The target was tRNA-specific adenosine deaminase 2.

Target sequence: TVSMETEGRVLAGFCPRDEEIDRWMSCAFDMAKDALQNGEVPVGCLLVHKDQVVGRGRNQVNETKNATRHAEVVALDQLLDWCRHGNQDVRRVCEQTALYVTVEPCVMCAAALRLLNVPVVVYGCSNERFGGCGSVLDVSSAELPHTGTVFKCVSGHRAEEAVHMLKTFYKQENPNAPRPKTRKD

Starting minibinder: MKEKIKKLFKELLKRYDEKYGDYDDDYDDFYEDDYDYNDPFYYAKNIKTQLYITKTFLLRRFQ

A model of the two together, with the target as the first chain:
């Protein structure tokens, strides 16, 4: 019985406090705003390990013409390089790392985070079209043995601001930008 | 790692089919105003295509 409470205490020691969420999400939103001001996709993303930023990302999909270059993937690549240069075990680092991102990770990014055992993702607005943390599929909490570990999502942080920046970007970028079609009932 | 990736995507495709059926590429555009005009991710045409691209990407990345 006592050991069960001790195990809960260990998990809580990793879970970000509200102050940490506010701090790192503020940084992520500053990155998104800076991207918007420079005509780039306004998504900001940070990977934080033991109070240290080990990865930063902005979306590079249009820039590279590569659909996999989402902000989260860019940040993860930096974390992987950080681990390699520091001769650190990627799994061990990721297990003590939280992701802070202004927009819900898509299914691709959520899958990567799960496979790397990242335990916590904090995000702003939903990604209704491709979101993998509940909007389209829920990769974060899926009970799928041997496919990585579930992760906790803390959502809604400054969600309206995140949506606003995305809409502002569309007006600046291209009124003819591609868009999905949806079924009509 | 490779086997975990393959298993995960097999299960994700299964869950997608269970939730949305076998198709997501034959649709009518009735809710244009509900569309996220600033899709910063420039996703593939549909979710199944995105899942395939993702699987391939991860298999290459975690070689």
């Amino acid at each position: 019985t006592v050991s069960m409470e001790t195990e809960g205490r260990v998990l809580a020691g990793f879970c970000p406090r509200d102050e940490e969420i506010d701090r790192w999400m503020s940084c992520a939103f500053d990155m998104a705003k800076d991207a918007l001001q420079n005509g780039e996709v306004p998504v900001g993303c940070l990977l934080v390990h033991k109070d240290q930023v080990v990865g930063r990302g902005r979306n590079q999909v249009n820039e590279t013409k590569n659909a996999t270059r989402h902000a989260e993937v860019v940040a993860l690549d930096q974390l992987l390089d950080w681990c390699r240069h520091g001769n650190q075990d990627v799994r061990r680092v990721c297990e003590q790392t939280a992701l802070y991102v202004t927009v819900e990770p898509c299914v691709m990014c959520a899958a990567a985070l799960r496979l790397l055992n990242v335990p916590v993702v904090v995000y702003g607005c939903s990604n209704e079209r491709f979101g993998g943390c509940g909007s389209v599929l829920d990769v974060s909490s899926a009970e799928l043995p041997h496919t990585g570990t579930v992760f906790k999502c803390v959502s809604g942080h400054r969600a309206e601001e995140a949506v606003h920046m995305l809409k502002t970007f569309y007006k600046q970028e291209n009124p003819n930008a591609p868009r999905p079609k949806t079924r009509k009932d | 790692m490779k086997e975990k990736i393959k298993k995960l995507f097999k299960e994700l495709l299964k869950r997608y089919d269970e939730k949305y059926g076998d198709y997501d590429d034959d649709y009518d555009d009735f809710y244009e105003d509900d569309y996220d005009y600033n899709d910063p991710f420039y996703y593939a045409k549909n979710i199944k295509t995105q899942l395939y691209i993702t699987k391939t990407f991860l298999l290459r990345r975690f070689q």

All structures and binding outcomes described here were predicted by a model, and none was measured.

## Step 1: F30Y

Once F30Y was made, the binder was predicted to grip the target about as tightly as the starting design, which remained the parent sequence. Neither ring made lasting contact with the target from this loop position, so the added hydroxyl probably had nothing to engage.

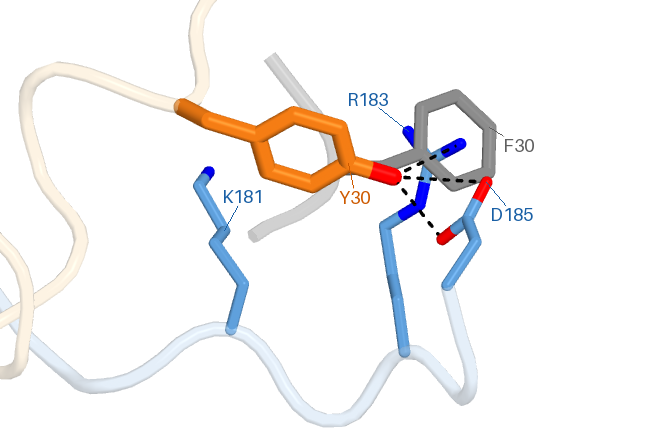
F30Y near target Lys181, Arg183 and Asp185, with the old binder laid onto the new pose, the old side chain gray, the new one orange and target residues blue. Each close-up shows one of several predicted models, with close polar atoms joined by dashes; the text goes by what most predictions agree on, which may be fewer bonds.

## Step 2: I47W, L58E, F62Y

When I47W, L58E and F62Y were tried together, the parent sequence remained the better predicted binder. In its second helix, Ile47 had rested on target Phe130 and Val136, Leu58 on target Ala112, and Phe62 on target Leu80 and Leu116. The variant could not be placed reliably. Charge or extra bulk may have suited this nonpolar surface poorly.

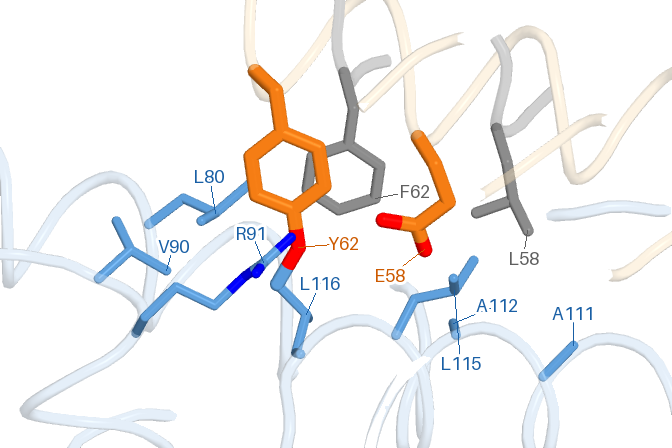
F62Y and L58E near target Leu80, Ala112, Leu115 and Leu116.

## Step 3: K7L, E11Y, A44P

For K7L, E11Y and A44P, the model expected binding to rise, and all three entered the parent sequence. In the first helix, Tyr11 kept glutamate's contact with target Leu144 and added Ala142, while binder Leu7 lost lysine's hydrogen bond to the target Pro145 backbone. Binder loop residue Pro44 grazed target Arg129 instead of Phe130. The tyrosine's broader nonpolar face may have helped, but the pose moved and no replacement was tested alone.

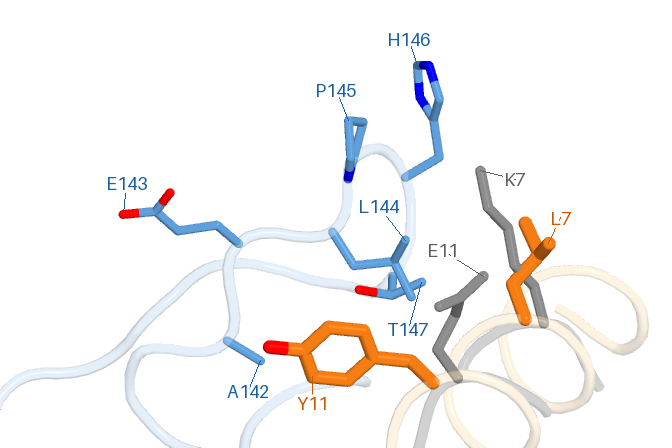
K7L and E11Y beside the target stretch from Ala142 to Thr147.

## Step 4: L7K, N38L, Y43F

With L7K, N38L and Y43F, the target was predicted to be held about equally tightly, so the parent sequence stayed. Binder Lys7 restored the bond to target Pro145. In the binder's loop, Phe43 met target Val41 instead of Phe130, and position 38 remained unengaged. This suggested that Leu7 was not essential to the previous gain.

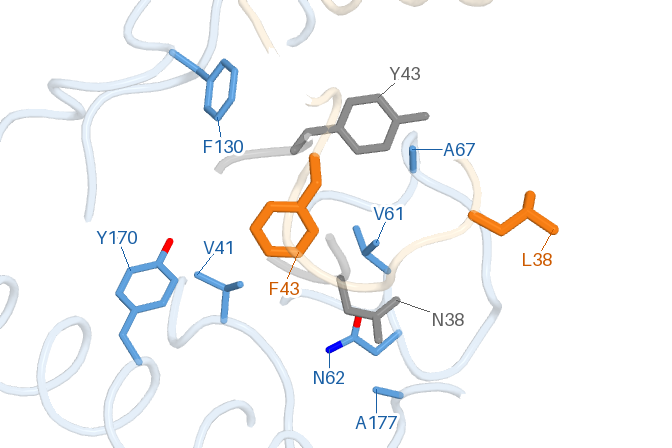
Y43F and N38L with target Val41, Val61 and Phe130.

## Step 5: R15V

The binder carrying R15V roughly matched the parent sequence in predicted binding and was set aside. In the first helix, Val15 settled against target Leu137, which arginine had only brushed, but this closer nonpolar contact brought no evident benefit.

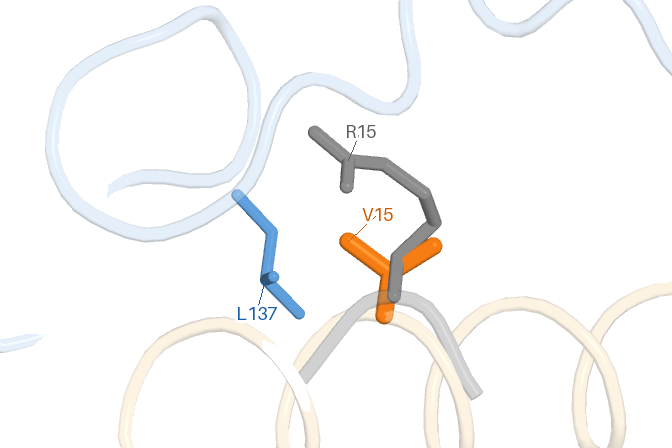
R15V beside target Leu137.

## Step 6: L12V, R15Y, T54Y

With L12V, R15Y and T54Y, predicted affinity fell, and the replacements were dropped. Binder Leu12 had lain against target Leu137 and Val139, Arg15 lightly against target Leu137, and Thr54 against target Met108. Shortening position 12 or crowding position 54 could have spoiled the fit of the helices, but no dependable structure emerged to show this.

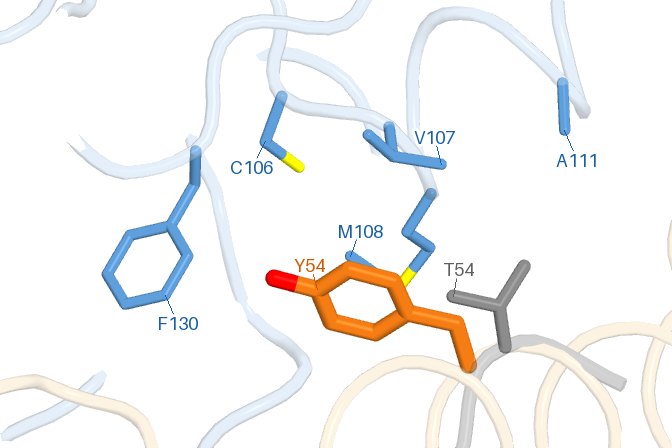
T54Y near target Val107, Met108 and Phe130.

## Step 7: M1I, L8E, N38Y

Once M1I, L8E and N38Y were made, the modelled grip was far looser, and the parent sequence was kept. Binder Leu8, in the first helix, had nestled among target Ala111, Arg114, Leu115 and Thr147. Binder Met1 had also touched Leu115, while Asn38 had no steady partner. Burying a carboxylate at position 8 was a plausible cause, although the variant's placement was uncertain.

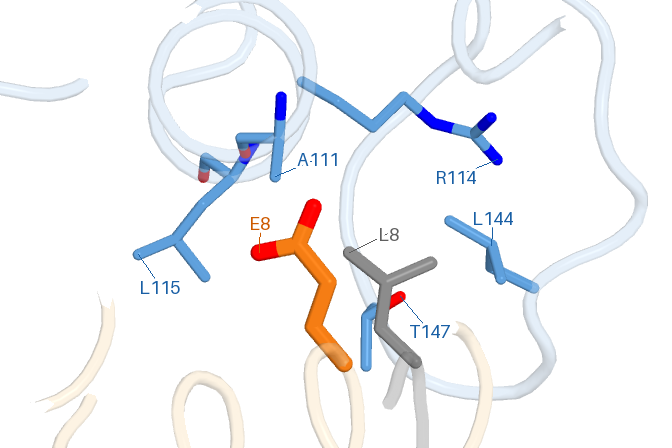
L8E among target Ala111, Arg114, Leu115 and Thr147.

## Step 8: L8H, F41I, F62V

When L8H, F41I and F62V went in, the parent sequence was about matched as a predicted binder and was retained. Binder His8 preserved much of leucine's packing and hydrogen-bonded to target Thr147 and the Ala111 backbone. Binder Ile41 met target Tyr170 instead of Asn127, and binder Val62 kept target Leu116 but lost Ala112. Position 8 thus seemed to tolerate a polar side chain that could remain uncharged.

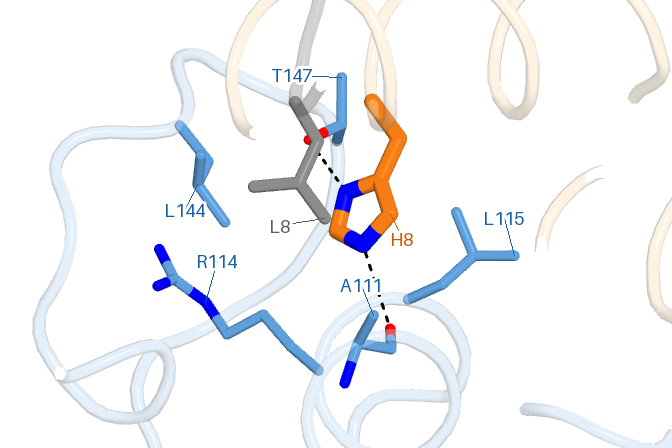
L8H among target Ala111, Arg114, Leu115 and Thr147.

## Step 9: K4R, R15N, K45Q

For K4R, R15N and K45Q, the model expected binding to hold, and none was kept. Binder Arg4, like lysine, leaned on target His146 and left a positive charge near Arg91, so any repulsion probably persisted. Binder Asn15 contacted target Leu137, while loop residue Gln45 only skimmed target Arg129 and Lys181.

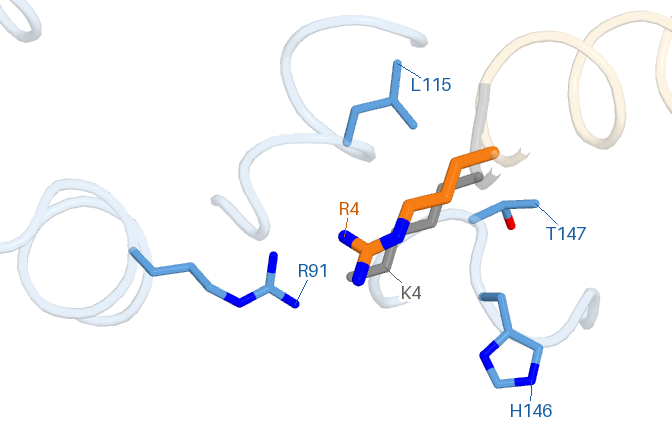
K4R near target Arg91 and His146.

## Step 10: I47M

With I47M, the target was predicted to be held more tightly, and the replacement joined the parent sequence. In the second helix, Met47 kept isoleucine's contacts with target Phe130 and Val136 and also reached Val107. Its longer, flexible side chain probably filled this hydrophobic patch better. The pose also adjusted, bringing a hydrogen bond from the binder's Lys45 backbone to target Arg129.

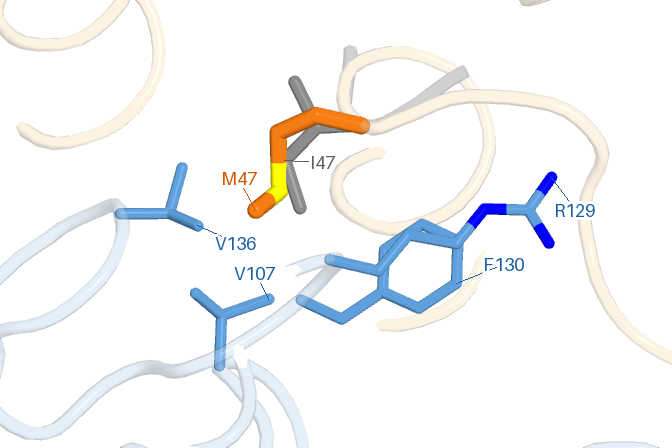
I47M with target Val107, Arg129, Phe130 and Val136.

## Step 11: D29E

The binder carrying D29E was about level with the parent sequence in computed binding and was not adopted. The replacement conserved the charge at a loop position that had no stable target contact before or after.

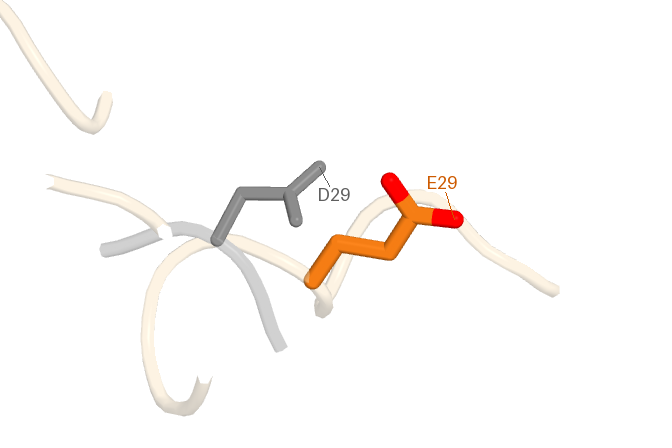
D29E, with no target residue near enough to draw.

## Step 12: F41Y

With F41Y, predicted affinity stayed about where it was, leaving the parent sequence unchanged. Binder Phe41 had only grazed target Asn62, whereas Tyr41 made a backbone hydrogen bond to it and lay against target Phe169 and Asn174. These added loop contacts did not translate into a gain.

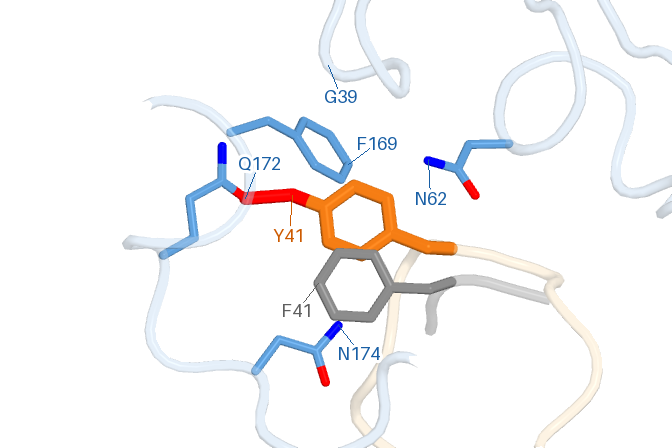
F41Y near target Asn62, Phe169 and Asn174.

## Step 13: F57V

Once F57V was made, the binder was predicted to grip far more loosely than the parent sequence, so Phe57 stayed. From the second helix, its ring had spanned target Thr68, Val73 and Met108. Valine no longer reached Val73 and was probably too small to fill this site.

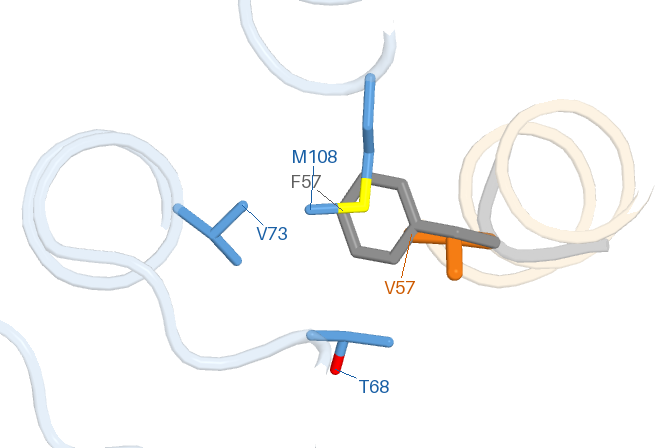
F57V against target Thr68, Val73 and Met108.

## Step 14: Y43Q, F57W, R61M

When Y43Q, F57W and R61M were combined, the parent sequence was the better predicted binder and was retained. Binder Trp57 kept phenylalanine's partners and added target Ala112. However, binder Met61 lost arginine's salt bridge to target Asp77, and binder Gln43 lost tyrosine's contact with target Val61 and hydrogen bond to Asn59. Either loss, or the bulkier ring, could have been responsible.

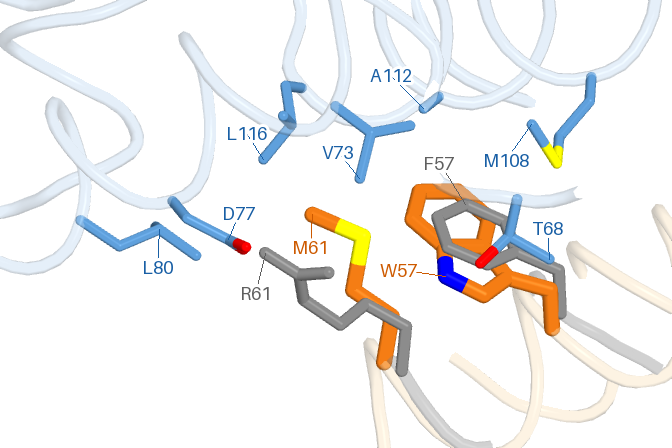
F57W and R61M with target Val73, Asp77, Met108 and Ala112.

## Step 15: P40L, F41Y, R61K

For P40L, F41Y and R61K, the model expected binding to rise, and all three were carried forward. Binder Lys61 kept the salt bridge to target Asp77 without arginine's close approach to target Arg69, which may have eased repulsion. In the binder's loop, Leu40 had no lasting contact, Tyr41 brushed target Pro178, Tyr42 gained packing there, and the Pro44 backbone bonded to target Arg129. F41Y alone had been neutral, pointing to the other replacements or the combination.

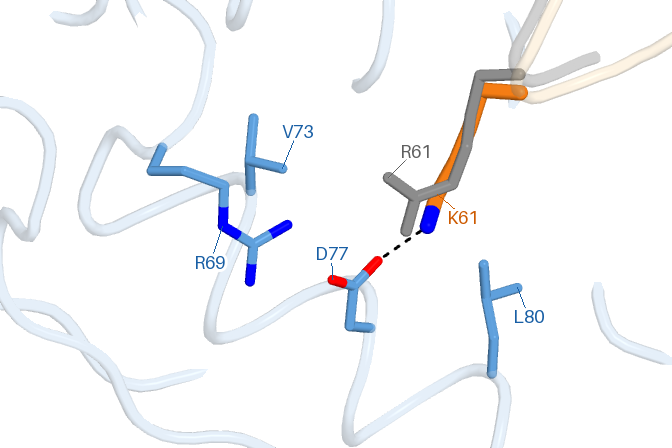
R61K near target Arg69 and Asp77.

## Step 16: Y42D

With Y42D, the target was predicted to be held more weakly, and the replacement was discarded. Binder Tyr42 had rested against target Asn62, Lys65 and Pro178 and hydrogen-bonded to the Asn176 backbone. Aspartate touched target Val61 and Lys65 but seemed too short to cover the same surface.

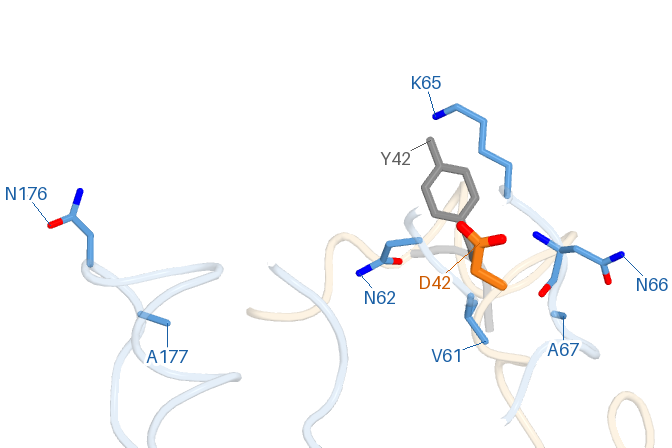
Y42D with target Val61, Asn62, Lys65 and Asn176.

## Step 17: L51M

The binder carrying L51M fell far short of the parent sequence in predicted binding and was dropped. In the second helix, Leu51 had bridged target Val107 and Leu137. Methionine kept only Leu137, and the binder's loop lost contacts with target Pro178 and Arg129. This site apparently needed leucine's branched shape, even though methionine had suited position 47, one turn away.

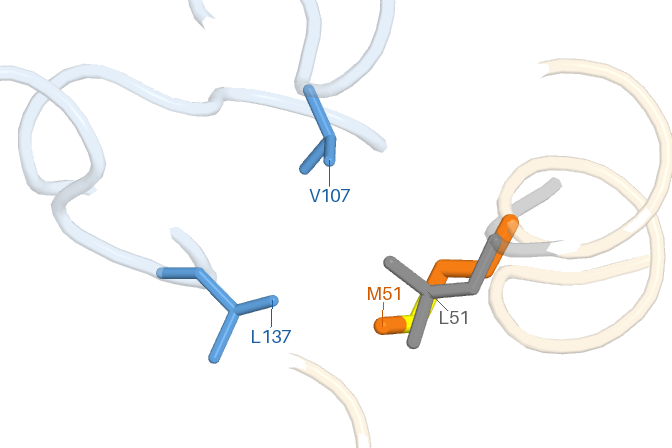
L51M beside target Val107 and Leu137.

## Step 18: Y42R

With Y42R, computed affinity fell, and the parent sequence stood. Binder Arg42 formed a hydrogen bond to target Asn62 and a salt bridge to Glu173, but tyrosine's packing disappeared and the pose moved. Since both charges had fared worse here, the aromatic ring was probably what mattered.

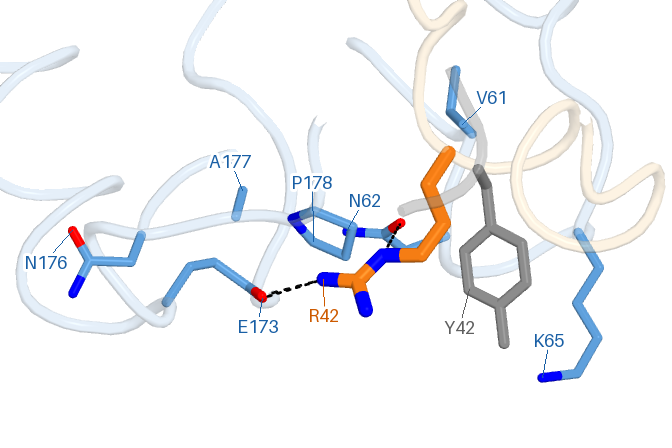
Y42R with target Asn62, Lys65, Glu173 and Pro178.

## The final design

The best design came from step 15 and was predicted to bind far better than the start, with a confidently modelled interface. It carried K7L, E11Y, P40L, F41Y, A44P, I47M and R61K.

Final sequence: MKEKIKLLFKYLLKRYDEKYGDYDDDYDDFYEDDYDYNDLYYYPKNMKTQLYITKTFLLRKFQ

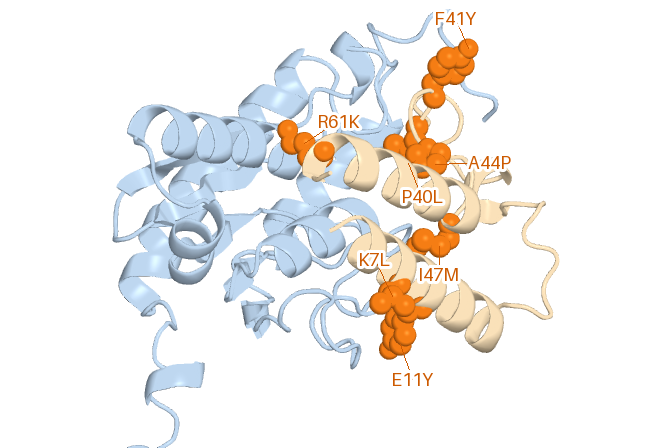
The whole final complex, with the target pale blue, the binder pale orange and side chains that differ from the start as orange spheres.

## What the predictions favored

The predictions favored closely fitted hydrophobic side chains on the binder's second helix: flexible Met47 against target Val107, Phe130 and Val136, branched Leu51 against target Val107 and Leu137, and aromatic Phe57 against target Thr68, Val73 and Met108. In the binder's loop, they preferred Tyr42. Single replacements supported each of these choices.

Combined replacements suggested, less firmly, an uncharged residue at binder position 8, tyrosine at 11, leucines at 12 and 58, a small side chain at 54, and lysine at 61 to pair with target Asp77. Conservative changes at binder positions 29, 30 and 41 mattered little alone. The changes to avoid were a small side chain at 57, methionine at 51, either charge at 42 and, probably, acidic residues at 8 or 58.